The target is a phosphotransferase from an unclassified Richelia. Its site centres on a helical stretch that presents an aspartate, a tyrosine and a lysine, with loops nearby, and the binder is a nanobody.

Target sequence: MAKATTDLSPCLKPGACVSLSGQWELPQNFVRPIYDENRLNTALQALYPAVSNGLISIEHYHLLTTATQKIKKVMQSLETVQNWGLIHADLHEANYLFHNEQIRPIDFSRCGFGYYLYDIAQSIDHLIPQVRTSFFEGYQTIRNLPANYLQITEGFSIMASLEVFAFHANNPQQHQWLSDTVQYVAQKHVPKYLEDNSFLLDIY

Starting nanobody: EVKLVESGGGLVQPGGSLRLSCAASGSILIFKFIGWYRQTPGKQRDLVADISRGDSTDYGDSVKGRFTISRDNTKNTVYLQMNSLKPEDTAVYYCYGVKPGFEFYWGQGTQVTVSS

Folding the sequences together gives this model.
């Protein structure tokens, strides 16, 4: 248990994406996504047609909008030298392989530039709170965390959710799941985030 | 896989009371939240009430003070006591549970009709 938790932390460092990128020649016009304020705004805007169609309530959309305003303020306050770089941007548990007791990220198709804690937010979503705590302890052995890292990670968890909502916004097969999940995030995560009450490390 | 089955729906006069039950086929403690949503035709499901693993409760604004959620962990059952019912409470009521990772579980739904 403790050994597996420690092994997870080193395998999620940002260098893994850069290392894989260095194995192939970069095109002269190589362009990667930037996971910044503009991308966050674009994801939120992409969701609005679902409000117009009655799939998502305007009240929940307003809550998400308020959350993005706070996330943007956090981004503006972050020191980029220590917190920004090349990220995987899709580091959920389905994109890991176990090989020789090491976790190896796969599927770098969404790799781009962003905040390291954005990758962390996606990587720990499936974990229980005790394991999430151990994850941050392991991560700190290789990279410093800002003092308010929990609040930052929770904001990026909501940002990652918005990215998924935007991806599915025009997929009729996912409309019920989208409706349920937007409502859940707006009602259970956003209020806690806005009040600086933890939702990632709460023990239930 | 845990199944959720509602009972206790029906026809009731305005001002009346009704108690819904949701029986789970396994432990309800696997859920971060368990409770009730309702849906009227043409609208999305709205939260009615839920209860966290740690007994924290949440209620929709329109039912606060009239509805009470409770649970019995030994029977793996969640209850919704609905008092002072109004025609606006007419809906299909769904039991729901959610596990980490947005893994939702829904019952079949039970009809509640508040009419003279």
């Amino acid at each position: 248990m403790a050994k597996a938790t420690t092994d997870l932390s080193p395998c999620l460092k940002p260098g893994a994406c850069v290392s894989l990128s260095g194995q192939w020649e970069l095109p002269q016009n190589f362009v990667r996504p930037i996971y910044d304020e503009n991308r966050l705004n674009t994801a939120l805007q992409a969701l609005y047609p679902a409000v117009s169609n009655g799939l998502i309530s305007i009240e929940h959309y307003h809550l998400l909008t308020t959350a993005t305003q706070k996330i943007k303020k956090v981004m503006q306050s972050l020191e980029t030298v220590q917190n920004w770089g090349l990220i995987h941007a899709d580091l959920h548990e389905a994109n890991y392989l176990f090989h020789n007791e090491q976790i190896r990220p796969i599927d770098f198709s969404r790799c781009g530039f962003g905040y390291y804690l954005y990758d962390i937010a996606q990587s720990i979503d499936h974990l229980i709170p005790q394991v999430r705590t151990s994850f941050f302890e392991g991560y700190q052995t290789i990279r410093n965390l800002p003092a308010n890292y929990l609040q930052i990670t929770e904001g990026f968890s909501i940002m990652a959710s918005l990215e998924v909502f935007a991806f599915h916004a025009n997929n009729p097969q996912q409309h019920q799941w989208l409706s349920d999940t937007v409502q859940y995030v707006a009602q259970k995560h956003v209020p806690k985030y806005l009040e600086d009450n933890s939702f990632l490390l709460d023990i239930y | 896989e845990v199944k959720l089955v509602e009972s206790g729906g029906g026809l009731v006069q305005p001002g009346g009371s009704l108690r819904l039950s949701c029986a789970a086929s396994g432990s309800i403690l696997i859920f971060k939240f368990i409770g009730w949503y309702r849906q009227t035709p043409g609208k999305q499901r709205d939260l009615v009430a839920d209860i966290s693993r740690g007994d924290s409760t949440d209620y929709g604004d329109s039912v606060k003070g009239r509805f009470t959620i409770s649970r019995d962990n030994t029977k793996n059952t969640v209850y919704l006591q609905m008092n002072s019912l109004k025609p606006e409470d007419t809906a299909v009521y769904y039991c729901y549970g959610v596990k980490p990772g947005f893994e939702f579980y829904w019952g079949q739904g039970t009809q509640v009709t508040v009419s003279s």

All structures and binding effects described here are computed, not measured. Numbering is sequential along each chain and follows no antibody scheme.

At the start, binder residues Phe33, Val98, Phe102 and Phe104 gather around target Tyr184, while binder Asp50 and Asp58 form salt bridges with target Lys188. Each mutant is compared with the parent, the best design so far, and its substitutions are kept only if it improves on that parent.

Against the parent, F102W is predicted to lose on binding. Phe102, in the binder's CDR3 loop, lies against target Trp177, Thr181, Tyr184, Val185 and His189. The mutant has no reliable bound structure, perhaps because the indole is too large for this space.

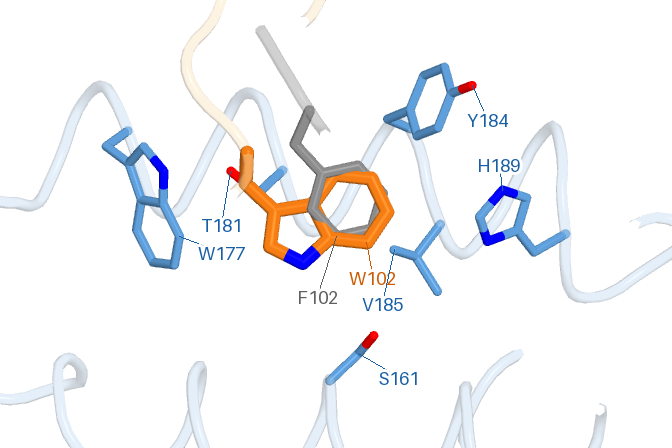
F102W near target Trp177, Tyr184 and His189, with the old side chain gray, the new one orange and target residues blue. In every panel, a dashed line is a polar contact in that particular model; a bond that most other predictions lack is treated as absent in the text.

Together, F33Y, D50Y, R53I and F102Q greatly decrease predicted affinity. They remove both a carboxylate paired with target Lys188 and the ring at binder position 102. Either loss could matter, but the complex is too uncertain to apportion blame.

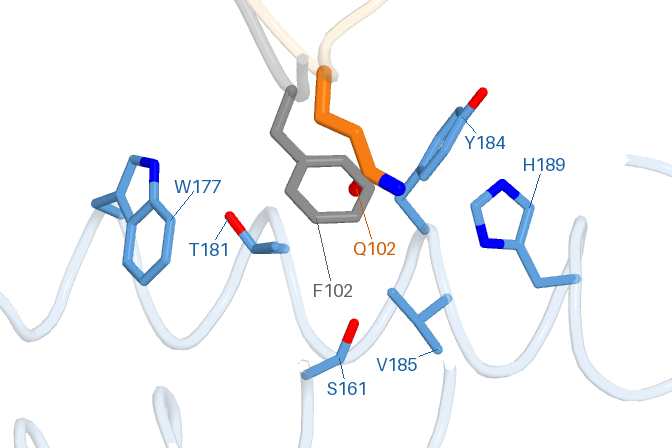
F102Q, laid onto the parent's pose, near target Trp177, Tyr184 and His189.

The combination K32Y, D58K, F102M and F104I seems to hurt modelled binding badly. Both CDR3 phenylalanines are replaced, and a partner of target Lys188 reverses its charge. Poorer packing and repulsion are plausible, although no dependable pose emerges.

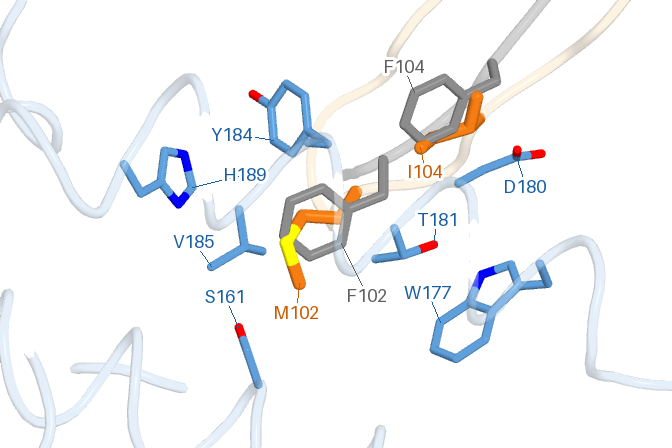
F102M and F104I beside target Trp177, Asp180 and Tyr184.

The prediction for R53G, D58S, Y96D and F104K is a large loss. The parent's Arg53 rests on target Tyr204, Asp58 pairs with Lys188, and Phe104 covers Asp180, Thr181 and Tyr184. With all these side chains changed, the nanobody cannot be placed reliably.

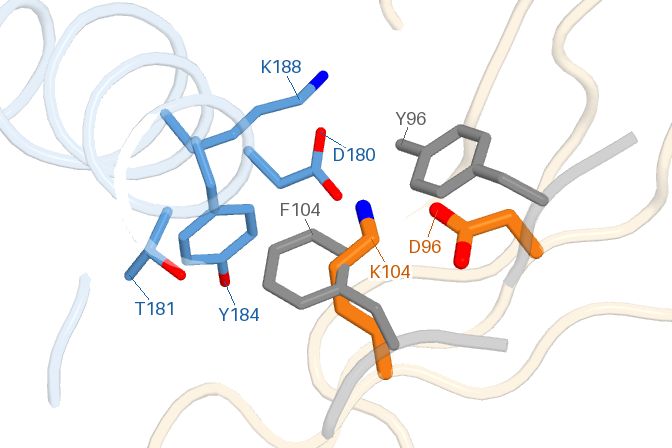
F104K and Y96D with target Asp180, Tyr184 and Lys188.

S56R likely ties with the parent on computed binding. The binder's serine has no steady contact, whereas arginine forms a salt bridge with target Asp202. The new pair may only repay the cost of desolvating and ordering a flexible side chain.

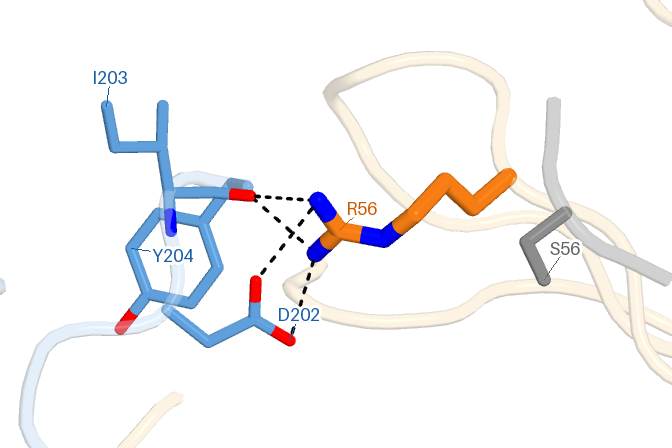
S56R beside target Asp202, Ile203 and Tyr204.

F33L leaves predicted affinity about the same. Leucine keeps the packing against target Tyr184 and gives up that against Lys188, which suggests that binder position 33 needs no aromatic ring.

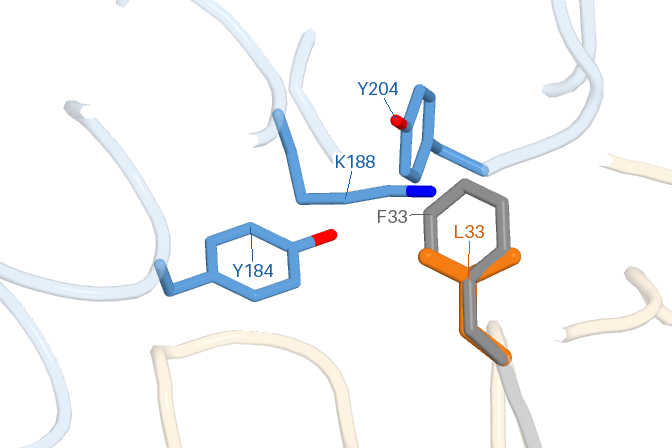
F33L near target Tyr184 and Lys188, with the parent laid onto the mutant's pose.

F102N seems to hurt severely in the prediction, leaving no credible bound arrangement. A short polar amide is probably a poor replacement for a ring that packs among target Trp177, Tyr184 and Val185.

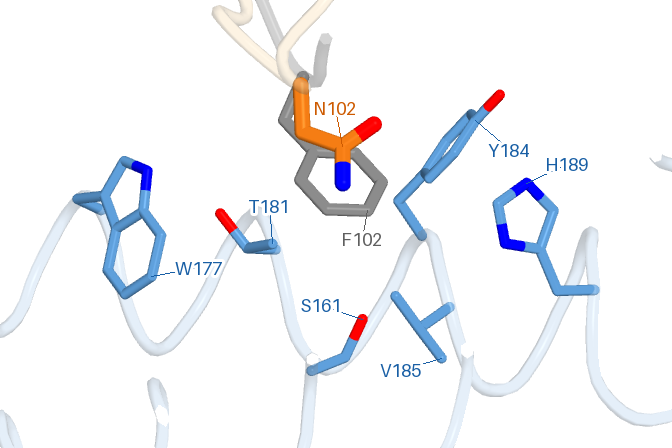
F102N among target Trp177, Tyr184 and Val185.

The computed result for F33D is a gain, and this mutant becomes the parent. Aspartate trades the ring's packing for a hydrogen bond to target Tyr184. Elsewhere, binder Asp50 now packs against Lys188, and Asp58 adds a salt bridge to target Lys192. Since leucine merely tied, the benefit plausibly comes from a hydrogen-bond acceptor whose charge suits the nearby lysine.

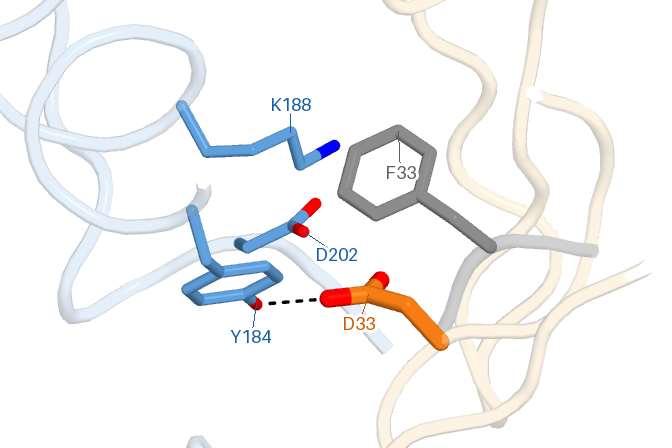
F33D with target Tyr184, Lys188 and Asp202.

Against this parent, D50S, S56E, Y96R and P100D are expected to lose on binding. Ser50 holds target Lys188 by only a hydrogen bond, and binder Asp33 leaves Tyr184 to pair with that lysine. Glu56 takes over the bridge to target Lys192 but sits near the like-charged Asp202, while Arg96 and Asp100 only graze the target. The new pairings apparently fail to offset the losses.

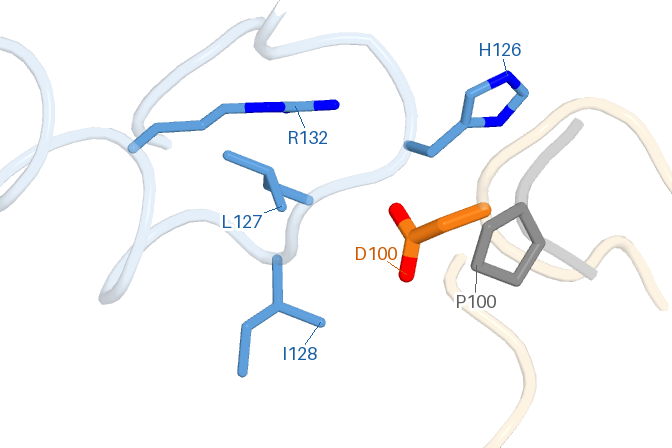
P100D near target His126, Leu127, Ile128 and Arg132.

S56R, K99R, F102I and E103K together greatly increase predicted affinity, and all four pass into the new parent. Ile102 keeps nonpolar contact with target Thr181 and Tyr184 and reaches His189, though it leaves Trp177 and Val185. Lys103 forms a salt bridge with target Glu93, where glutamate had no steady partner. In the framework, Arg45 pairs with target Asp180, and Gln44 settles against target Leu55 and Ser179.

Not everything looks favorable: Arg99 makes no lasting contact, and Arg56 lies near target Lys192, which loses its bridge to binder Asp58. The charge reversal at 103 is an attractive explanation, but no mutant isolates it.

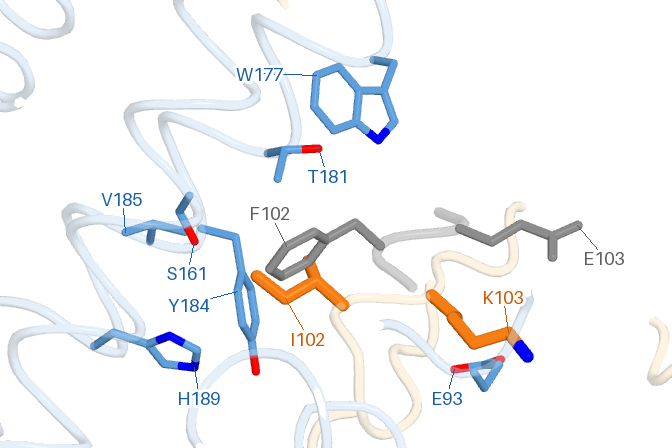
F102I and E103K with target Glu93, Thr181, Tyr184 and His189.

The set D33V, S52T, P100A and F104W seems to hurt computed binding greatly. Val33 cannot hydrogen-bond to target Tyr184, and Ala100 lacks the proline's contacts with target Leu127 and Ile128. Trp104 makes a hydrogen bond to Thr181, but the bridge from binder Lys103 to target Glu93 disappears. The damage may well be shared.

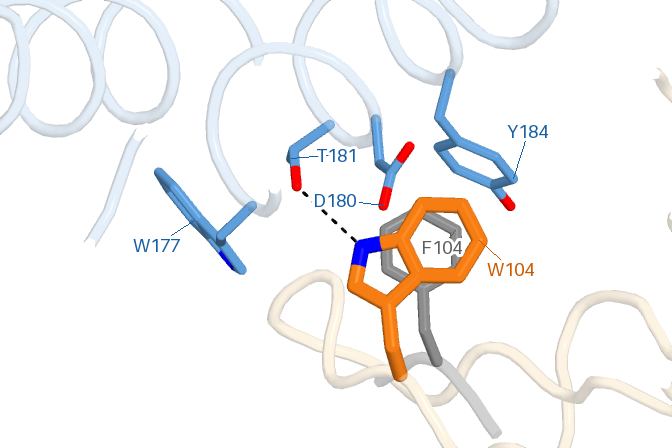
F104W beside target Asp180, Thr181 and Tyr184.

For D33M, D50E, P100V and F104N, the prediction is a heavy loss. The substitutions alter the binder's partners for target Tyr184, Lys188 and the His126 loop all at once, and no trustworthy structure shows which matters most.

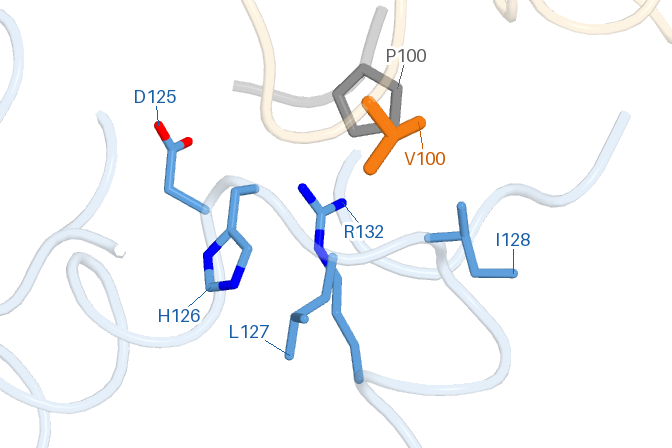
P100V, laid onto the parent's pose, near target His126, Leu127 and Ile128.

G54Y is predicted to lose to the parent by a wide margin. The binder's glycine only brushes target Tyr204, whereas tyrosine packs against Ile203 and Tyr204, and binder Gln44 slips off Ser179. These contacts do not explain so large a loss.

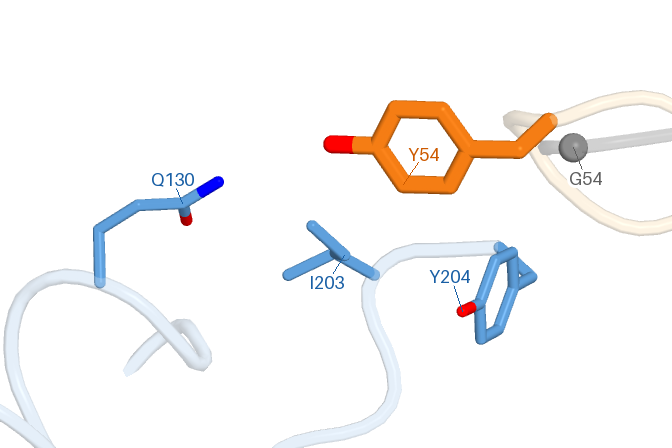
G54Y beside target Ile203 and Tyr204.

D50T sharply decreases modelled affinity. The salt bridge to target Lys188 becomes a hydrogen bond, and new framework contacts from Tyr37 and Gln44 do not compensate. As a lone substitution, it gives good reason to infer that the negative charge at binder position 50 matters.

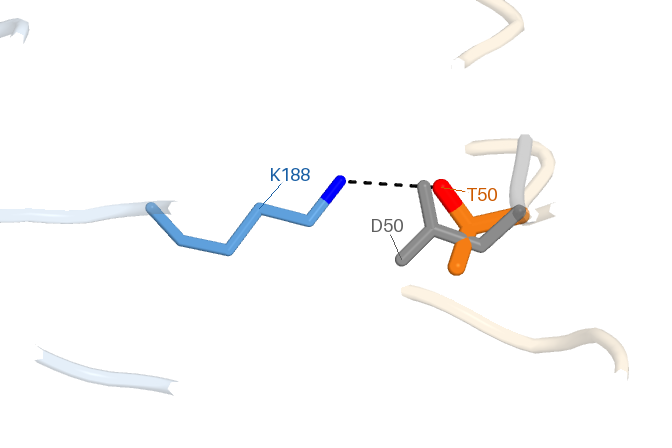
D50T beside target Lys188.

P100F seems to hurt predicted binding. Proline fits against target His126, Leu127 and Ile128, while phenylalanine leaves His126 and reaches Pro129. The binder also loses its salt bridges to target Asp180 and Glu93 and the contact of Ile102 with Thr181, as though the larger ring displaced the nanobody.

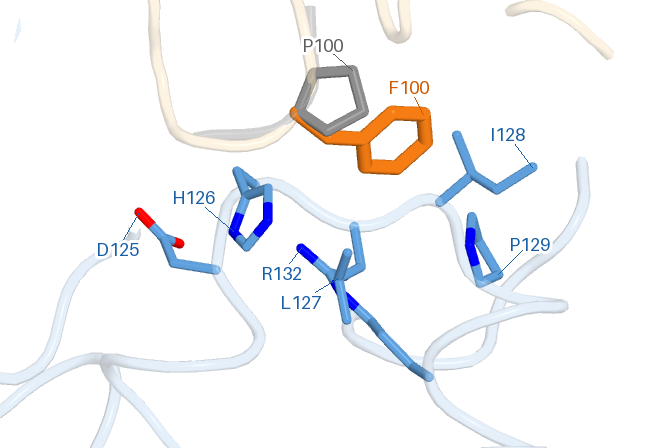
P100F near target His126, Leu127, Ile128 and Pro129.

The computed outcome for D33N, D55G, R99A and I102Y is a large loss. Asn33 retains the hydrogen bond to target Tyr184, and Tyr102 adds hydrogen bonds with Trp177 and His189. Yet binder Gln44 loses its packing, and Arg45 its bridge to target Asp180. Positions 55 and 99 have no steady contact before or after. Local gains may come at the framework's expense, though the cause is not isolated.

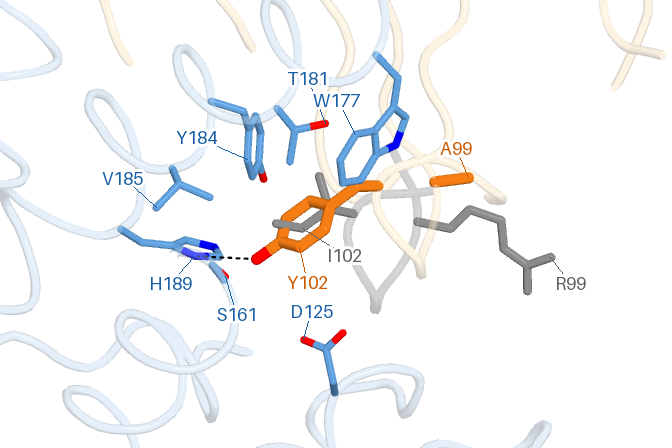
I102Y and R99A with target Asp125, Trp177, Tyr184 and His189.

F104V is expected to bind far more weakly than the parent, and yields no well-defined complex. Valine is probably too short to span target Asp180, Thr181 and Tyr184 as the phenyl ring does.

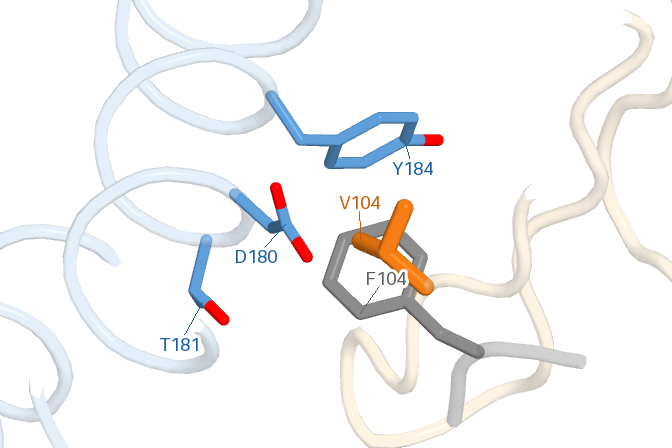
F104V beside target Asp180, Thr181 and Tyr184.

G54D does not appreciably alter predicted affinity and is not kept. The aspartate approaches the like charge of target Asp202, while binder Lys32 and Arg53 gain packing against Tyr204. These effects may cancel.

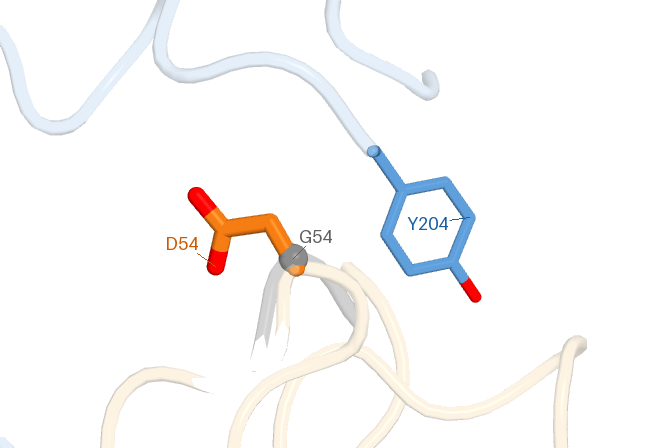
G54D near target Tyr204.

The best design carries F33D, S56R, K99R, F102I and E103K. Its interface is modelled with confidence, and it is predicted to bind far better than the starting nanobody.

Final sequence: EVKLVESGGGLVQPGGSLRLSCAASGSILIFKDIGWYRQTPGKQRDLVADISRGDRTDYGDSVKGRFTISRDNTKNTVYLQMNSLKPEDTAVYYCYGVRPGIKFYWGQGTQVTVSS

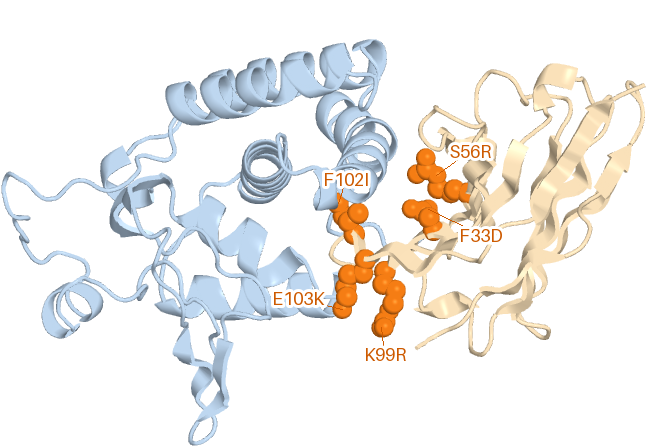
The final complex, with the target pale blue, the binder pale orange and side chains that differ from the start as orange spheres.

For this target, the predictions favor a fitted nonpolar core around Tyr184, bordered by complementary charges. On the binder, that core consists of Val98, phenylalanine at 104 and a moderately sized hydrophobe at 102, isoleucine in the best design, with Pro100 against the target's His126 loop. At its border they favor Asp33 hydrogen-bonded to Tyr184, and Asp50 and Asp58 paired with Lys188. The best design also sets Lys103 and framework Arg45 against target Glu93 and Asp180, although their separate contributions are untested.

The predictions disfavor tryptophan or a small polar residue at binder position 102, a short side chain at 104, loss of the charge at 50, and bulky rings at 54 or 100. An added contact is no guarantee of better predicted binding, particularly when established contacts are lost elsewhere.